# Fitting a minibinder to a charged helical surface

Acidic and basic side chains crowd this site, with a few hydrophobic ones between them. A binder must cover the greasy surface without stripping water from charges that it cannot pair. The target is a nucleotidyltransferase, or possibly one domain of it, from unclassified Candidatus Dependentiae, and the binder has 69 residues. All structures and outcomes here are computed, with none measured in an assay.

Target sequence: MEKIKNRQNSLEKSINSLERSVEKYKNKKFTDLNDYQEFRDSIIQRFEFTTDIFWKFISDYLKDEYSMQLDIIRPKPVLKESQNVGILSQEEHDLAIKMIESRNITSHSYNEELAEKITHEIPQYFDLIKTVFNRIKS

Starting binder: QDEDDEDDMDLLELMIMLAEDLDDEDLEEYAEILADNLLRRGRRMSPEGQRQRVERIYEIVREAKERRQ

Here is the predicted structure of the unmutated complex.
Amino acid sequence: MEKIKNRQNSLEKSINSLERSVEKYKNKKFTDLNDYQEFRDSIIQRFEFTTDIFWKFISDYLKDEYSMQLDIIRPKPVLKESQNVGILSQEEHDLAIKMIESRNITSHSYNEELAEKITHEIPQYFDLIKTVFNRIKS
Amino acid sequence: QDEDDEDDMDLLELMIMLAEDLDDEDLEEYAEILADNLLRRGRRMSPEGQRQRVERIYEIVREAKERRQ
Repeated sequence: MEKIKNRQNSLEKSINSLERSVEKYKNKKFTDLNDYQEFRDSIIQRFEFTTDIFWKFISDYLKDEYSMQLDIIRPKPVLKESQNVGILSQEEHDLAIKMIESRNITSHSYNEELAEKITHEIPQYFDLIKTVFNRIKS
Repeated sequence: QDEDDEDDMDLLELMIMLAEDLDDEDLEEYAEILADNLLRRGRRMSPEGQRQRVERIYEIVREAKERRQ
């Protein structure tokens, strides 16, 4: 009970932080390659943390609102269960899975080409997270 | 260089803000993400600069845990 409220607060703060970075990315104010590369690493790091809190928040929500006993507490199974009960549409679930795959790439296979690809994708992942969060937050 | 320090401070400020709400496990996970990023992706930061920022990250974790005692 208190755990989900604390995670909701953390997720909201992380979403707001990621939102500011997404807006900066869209405005493309970078004139120095090194400054852009450091910004890119920073927005990816905000994406990593926001994604991690997001699926854990979904897990907490399933436990509290649906009294669900989750045997497998990993991102993709949790997101699938959220689709099964109607929290995520099929399109939202499919995008969330792609988001988790991108998140996993940042942990294991980070290079310049992948960082650029993931950064380009982050705005749509941010929109997904914010939309779902606003739908289910209390 | 000041811009680089400002970006790093924003992420540390976020960590400090989140520390109020994160349990110890989540706080340590976030700290590891920040530290790993600095050690693997620290572009314009000297090894000493990286070490100092990693030390600051874990100092924030210790201080947050102490406030919860």

Each variant is compared with the parent sequence, the best design up to that point. Residues belong to the binder unless marked as the target's.

## 1. L22A, Y30L, N37R

Q: L22 grazes target S10, Y30 rests on target F49, and N37 hydrogen-bonds to target Q45. What follows from L22A, Y30L and N37R?

A: Predicted binding is greatly reduced, and the parent stays. The variant has no reliable placement, so the cause could be any of the mutations.

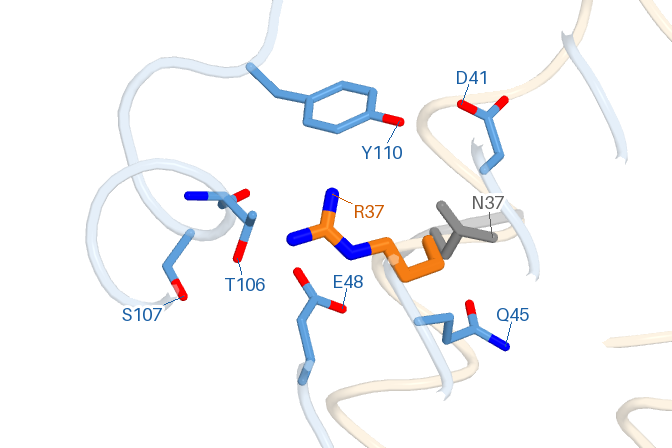
N37R overlaid on the parent's pose near target Q45 and E48, with the old side chain gray, the new one orange and target residues blue. These views use one predicted model apiece and draw its polar contacts as dashes; only those that persist from model to model count as bonds in the text.

## 2. D36N, N37R, R44G

Q: D36 has no stable partner, N37 bonds to target Q45, and R44 pairs with target D35 and E38. How do D36N, N37R and R44G fare?

A: The calculation strongly disfavors them and finds no convincing pose. N37R recurs, making it a suspect, though an unproven one.

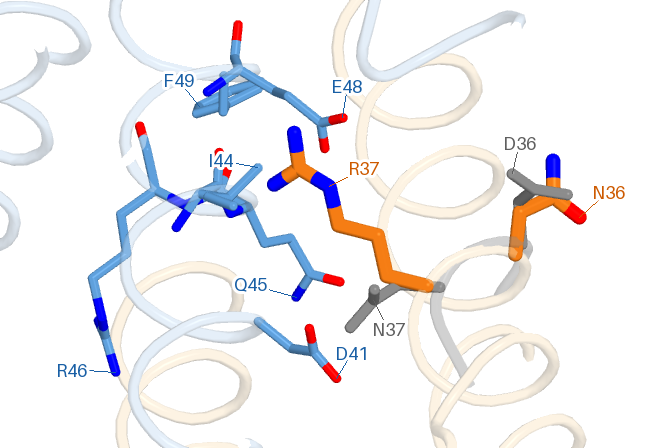
N37R and D36N overlaid on the parent's pose near target Q45 and E48.

## 3. D4E, D7I, R44A

Q: D4 lies near the like charge of target D35, D7 brushes target K24 and R46, and R44 pairs with target D35 and E38. What about D4E, D7I and R44A?

A: Predicted binding is much reduced. With the docking uncertain, contacts cannot explain why.

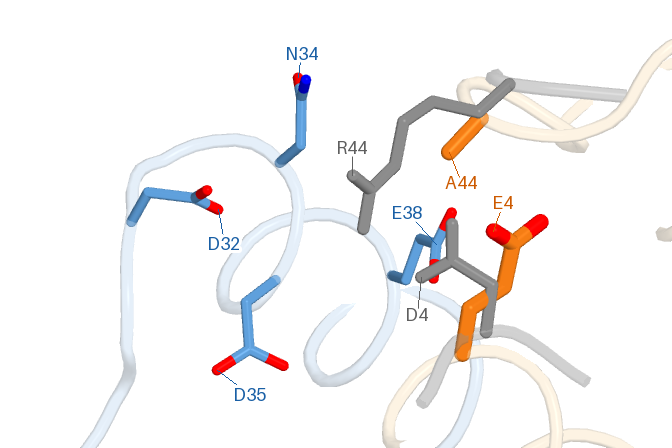
R44A and D4E with target D32, D35 and E38.

## 4. R41K

Q: R41 forms a salt bridge with target E48, hydrogen-bonds to the backbone of target T106, and lies against target D41 and Y110. What does R41K do?

A: It reduces predicted binding and leaves the pose unsettled. Lysine keeps the charge, so arginine's longer reach and flat guanidinium group, which can bond to several partners at once, probably matter.

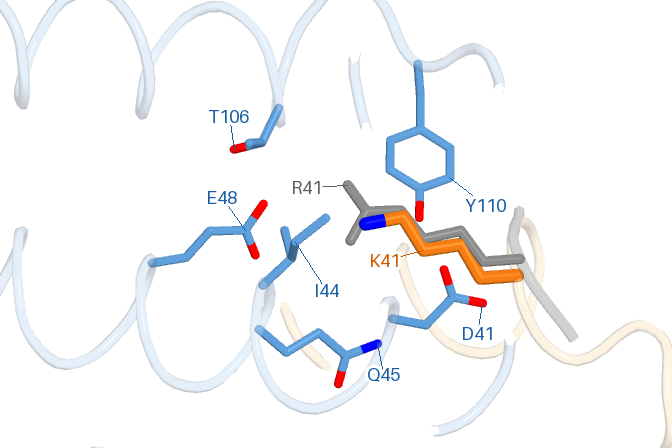
R41K with target E48, T106 and Y110.

## 5. M17Q, R43F

Q: M17 contacts target K13. R43 pairs with target D41 and E112 but sits near target R40. How are M17Q and R43F received?

A: The calculation disfavors the pair, and the starting design remains the parent. No dependable structure emerges to separate their effects.

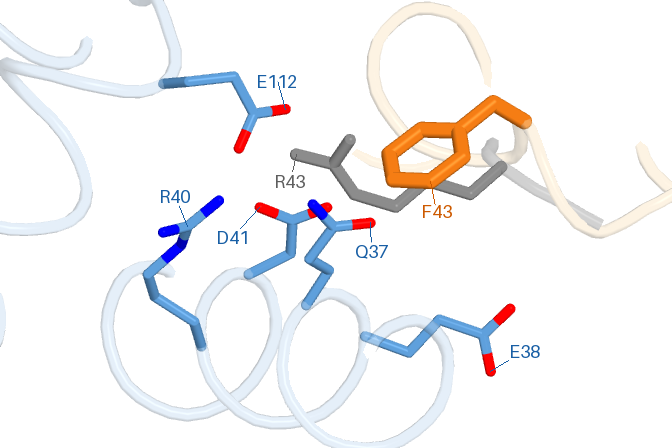
R43F overlaid on the parent's pose near target R40, D41 and E112.

## 6. M17E

Q: In helix 1, M17 lies against target K13 and makes a backbone hydrogen bond to it. What happens with M17E?

A: Predicted binding is improved, and M17E is carried forward. E17 still touches target K13, but the backbone bond disappears, as do the links from E20 to target K13 and N37 to target Q45. An acid may suit this basic neighborhood, though the contacts do not explain the gain.

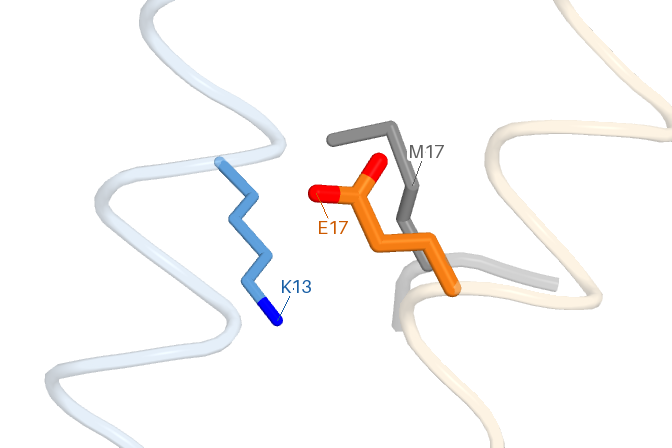
M17E beside target K13.

## 7. D7E, L22E, Q52A

Q: D7 skims target K24, F39, S42 and R46, L22 skims target S10 and I53, and Q52 has no steady partner. What comes of D7E, L22E and Q52A?

A: They are heavily disfavored by the calculation, which cannot place the binder reliably. Such faint original contacts offer no explanation.

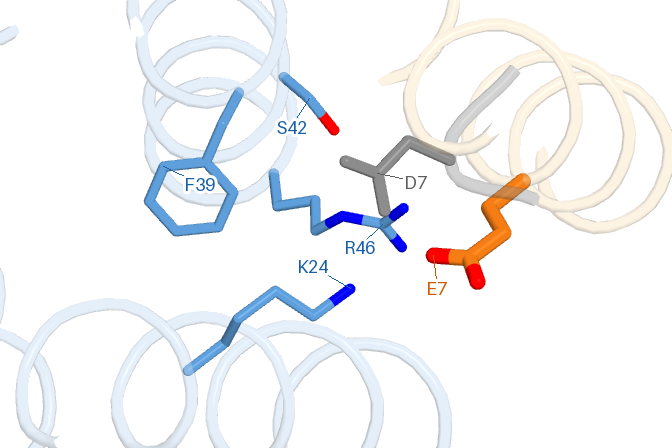
D7E overlaid on the parent's pose near target K24 and R46.

## 8. D7E, R43F, R44G

Q: D7 touches the target only lightly. R43 pairs with target D41 and E112 while near target R40, and R44 pairs with target D32, D35 and E38. What is the effect of D7E, R43F and R44G?

A: The calculation favors this variant, which becomes the parent sequence. F43 lies across target D41, S42 and Q45, with a backbone hydrogen bond to target D41. G44 only grazes target E38, and E7 has no steady contact.

Aromatic packing and a more flexible loop may outweigh exposed salt bridges, which water weakens. Each mutation has appeared in a disfavored variant, so context seems to matter.

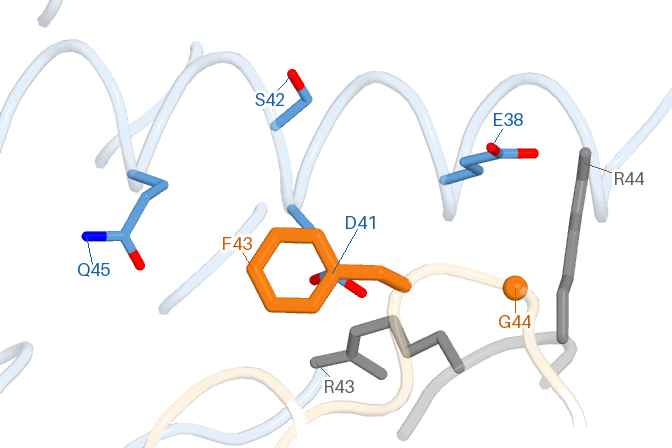
R43F and R44G near target E38, D41, S42 and Q45, with the old binder overlaid on the new pose.

## 9. E17F, L22M, Y30M

Q: E17 contacts target K13, L22 grazes target S10, and Y30 covers target F49, D52 and I53. Where do E17F, L22M and Y30M lead?

A: Predicted binding is essentially unchanged, so the parent stays. F17 keeps the contacts with target K13, and M22 reaches target S10 and I53, but M30 retains only target F49. Gains and losses may cancel, and a charge at position 17 appears dispensable in this combination.

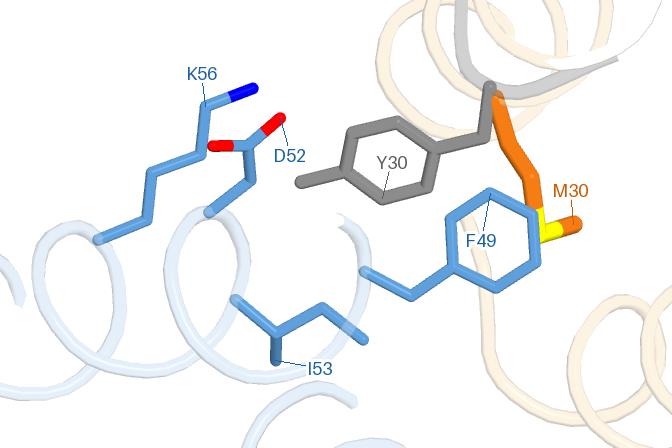
Y30M with target F49, D52 and I53.

## 10. I16A, I33M

Q: I16 has no lasting target contact, and I33 just reaches target Q45, D52 and R103. How do I16A and I33M compare?

A: Predicted binding is improved, and both join the parent sequence. A16 remains uninvolved, while M33 settles against target E48 and F49. Flexible methionine plausibly fits here better than branched isoleucine, although alanine's preference for helices could also contribute.

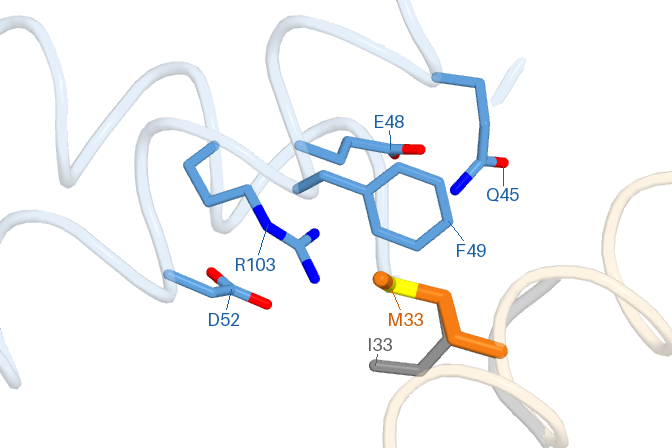
I33M with target Q45, E48 and F49.

## 11. N37R, R41E, Q50I

Q: N37 hydrogen-bonds to target Q45 and E48, R41 engages target E48, T106 and Y110, and Q50 has no steady partner. What results from N37R, R41E and Q50I?

A: The calculation strongly disfavors the set. R37 takes over the bonds to target E48 and T106, and I50 stays uninvolved. However, E41 sits near the like charge of target D41, and F43 loses its hold. Repulsion may be dislodging the neighboring loop.

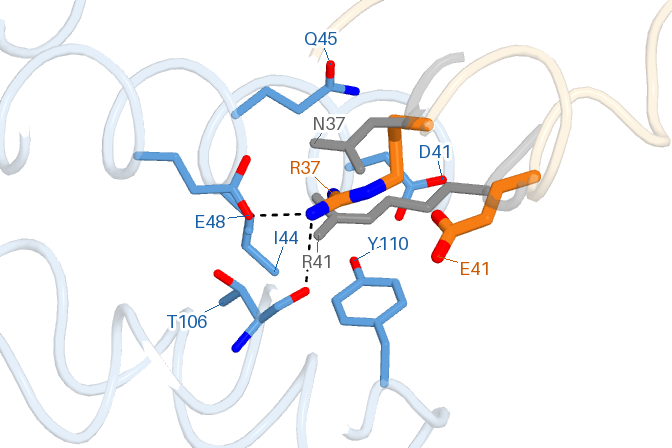
N37R and R41E with target D41, E48 and T106.

## 12. E3K, D23E, L34F

Q: E3 lacks a stable contact, D23 brushes target K3, and L34 rests on target Q45 and F49. What do E3K, D23E and L34F bring?

A: Predicted binding stays about level, and none is kept. Binder K3 finds no partner, E23 leans on target K3, and F34 keeps leucine's partners. Position 34 seems to tolerate a larger hydrophobic group.

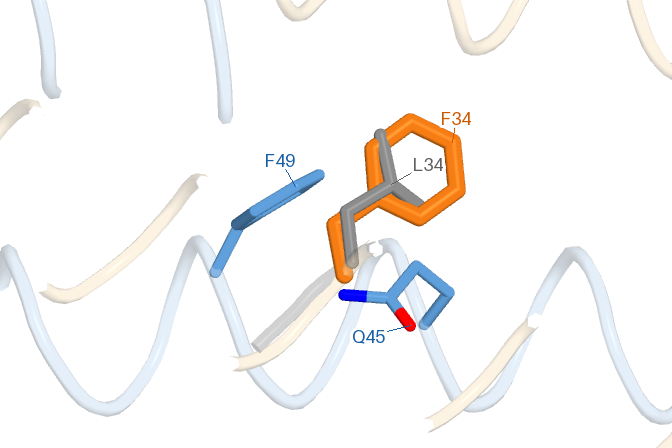
L34F with target Q45 and F49.

## 13. E6Q, L11H, L34Q

Q: E6 has no steady partner, L11 lies on target Q45 and R46, and L34 on target Q45 and F49. How does the binder respond to E6Q, L11H and L34Q?

A: Predicted binding is sharply reduced, and the parent stays. Q6 remains free. H11 and Q34 each hydrogen-bond to target Q45, but give up target R46 and F49, respectively. The new bonds probably cannot repay the lost hydrophobic burial.

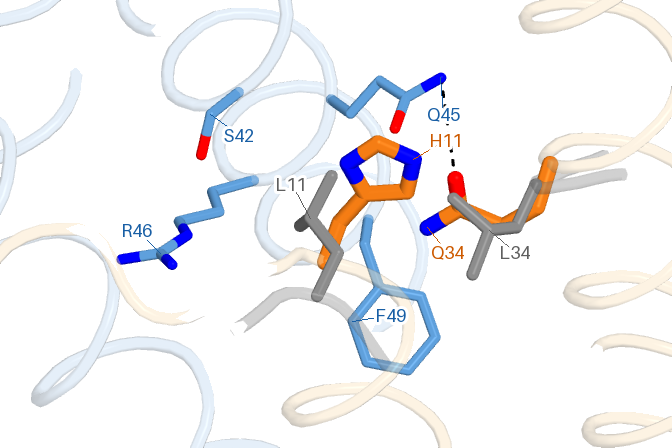
L11H and L34Q with target Q45, R46 and F49.

## 14. L18F, L22E, N37F

Q: L18 contacts target S10, F49 and I53, L22 grazes target S10, and N37 bonds to target Q45 and E48. What happens under L18F, L22E and N37F?

A: The variant is strongly disfavored by the calculation. F18 keeps leucine's partners, E22 pairs with target R7, and F37 lies on target I44, Q45 and E48 without asparagine's hydrogen bonds. The binder shifts, losing backbone bonds to target R46 and K13, perhaps because the added rings need too much room.

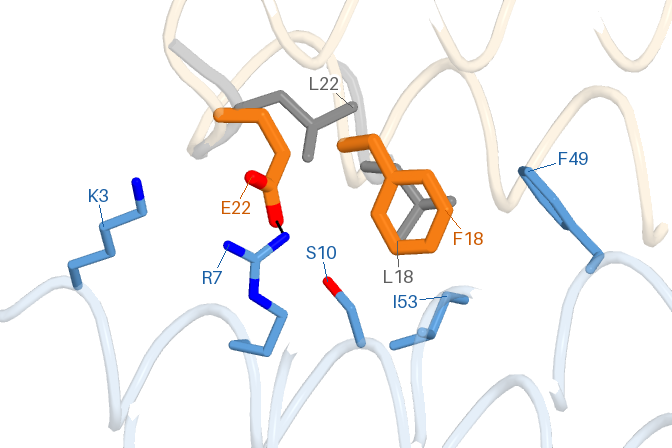
L18F and L22E near target R7, S10, F49 and I53, with the old binder overlaid on the new pose.

## 15. L22E, D23P, R68K

Q: L22 and D23 make glancing contact with target S10 and K3, respectively, while R68 has no stable partner. What is the verdict on L22E, D23P and R68K?

A: Predicted binding is improved, and all are carried forward. E22 forms a salt bridge with target R7 and a hydrogen bond to target S10. P23 rests on target R7, and K68 stays uninvolved. Proline may stiffen the loop and position the acid. L22E also occurs in strongly disfavored variants 7 and 14, so its value may depend on its companions.

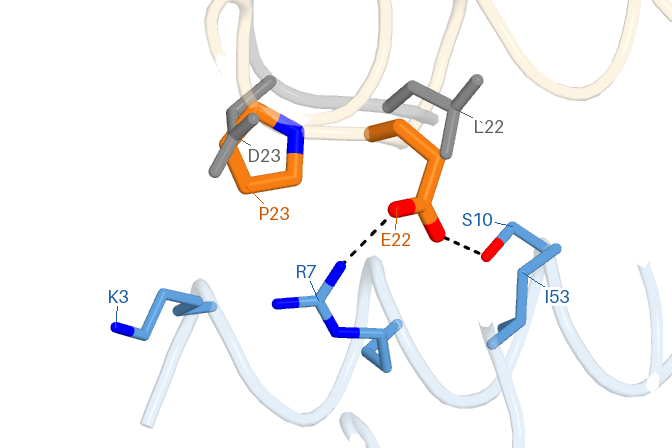
L22E and D23P with target K3, R7 and S10.

## 16. N37R, R41E

Q: N37 again bonds to target Q45 and E48, and R41 to target E48 and T106. How do N37R and R41E fare on this parent?

A: Predicted binding is greatly reduced, so the parent stays. R37 bonds to target Q45 and E48, but E41 faces target D41, and F43 loses its backbone bond. The echo of variant 11, without Q50I, suggests that relocating the arginine cannot offset an acid placed among acids.

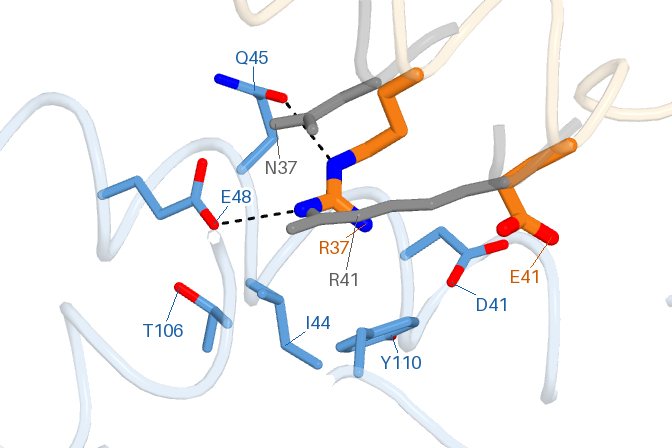
N37R and R41E with target D41, Q45 and E48.

## What this target wants

The best design overall is variant 15, whose predicted binding is greatly improved over the start, with a confidently modelled interface. It carries D7E, I16A, M17E, L22E, D23P, I33M, R43F, R44G and R68K.

Final binder: QDEDDEEDMDLLELMAELAEDEPDEDLEEYAEMLADNLLRRGFGMSPEGQRQRVERIYEIVREAKERKQ

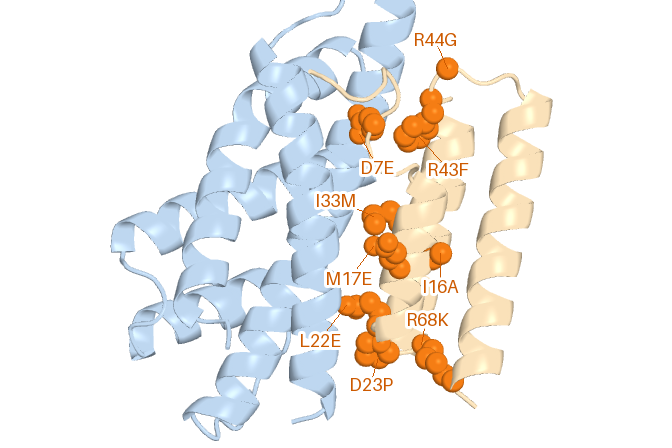
The final complex, with the target pale blue, the binder pale orange and side chains that differ from the start as orange spheres.

The predictions favor a hydrophobic center, with L14, L18, Y30, M33 and L34 around target F49, and L11 and F43 against target Q45. Along the basic edge they favor acids: E17 and D21 near target K13, E22 at target R7 with P23 alongside, and D26 and E29 at target K56. On the acidic side they favor arginine at position 41, spanning target E48, T106 and Y110, next to the small hydrogen-bonding N37.

They argue against lysine or glutamate at position 41, polar replacements at 11 and 34, and bulky residues at 37. Only R41K and M17E are tested alone, so the other preferences rest on combined mutations and modelled contacts.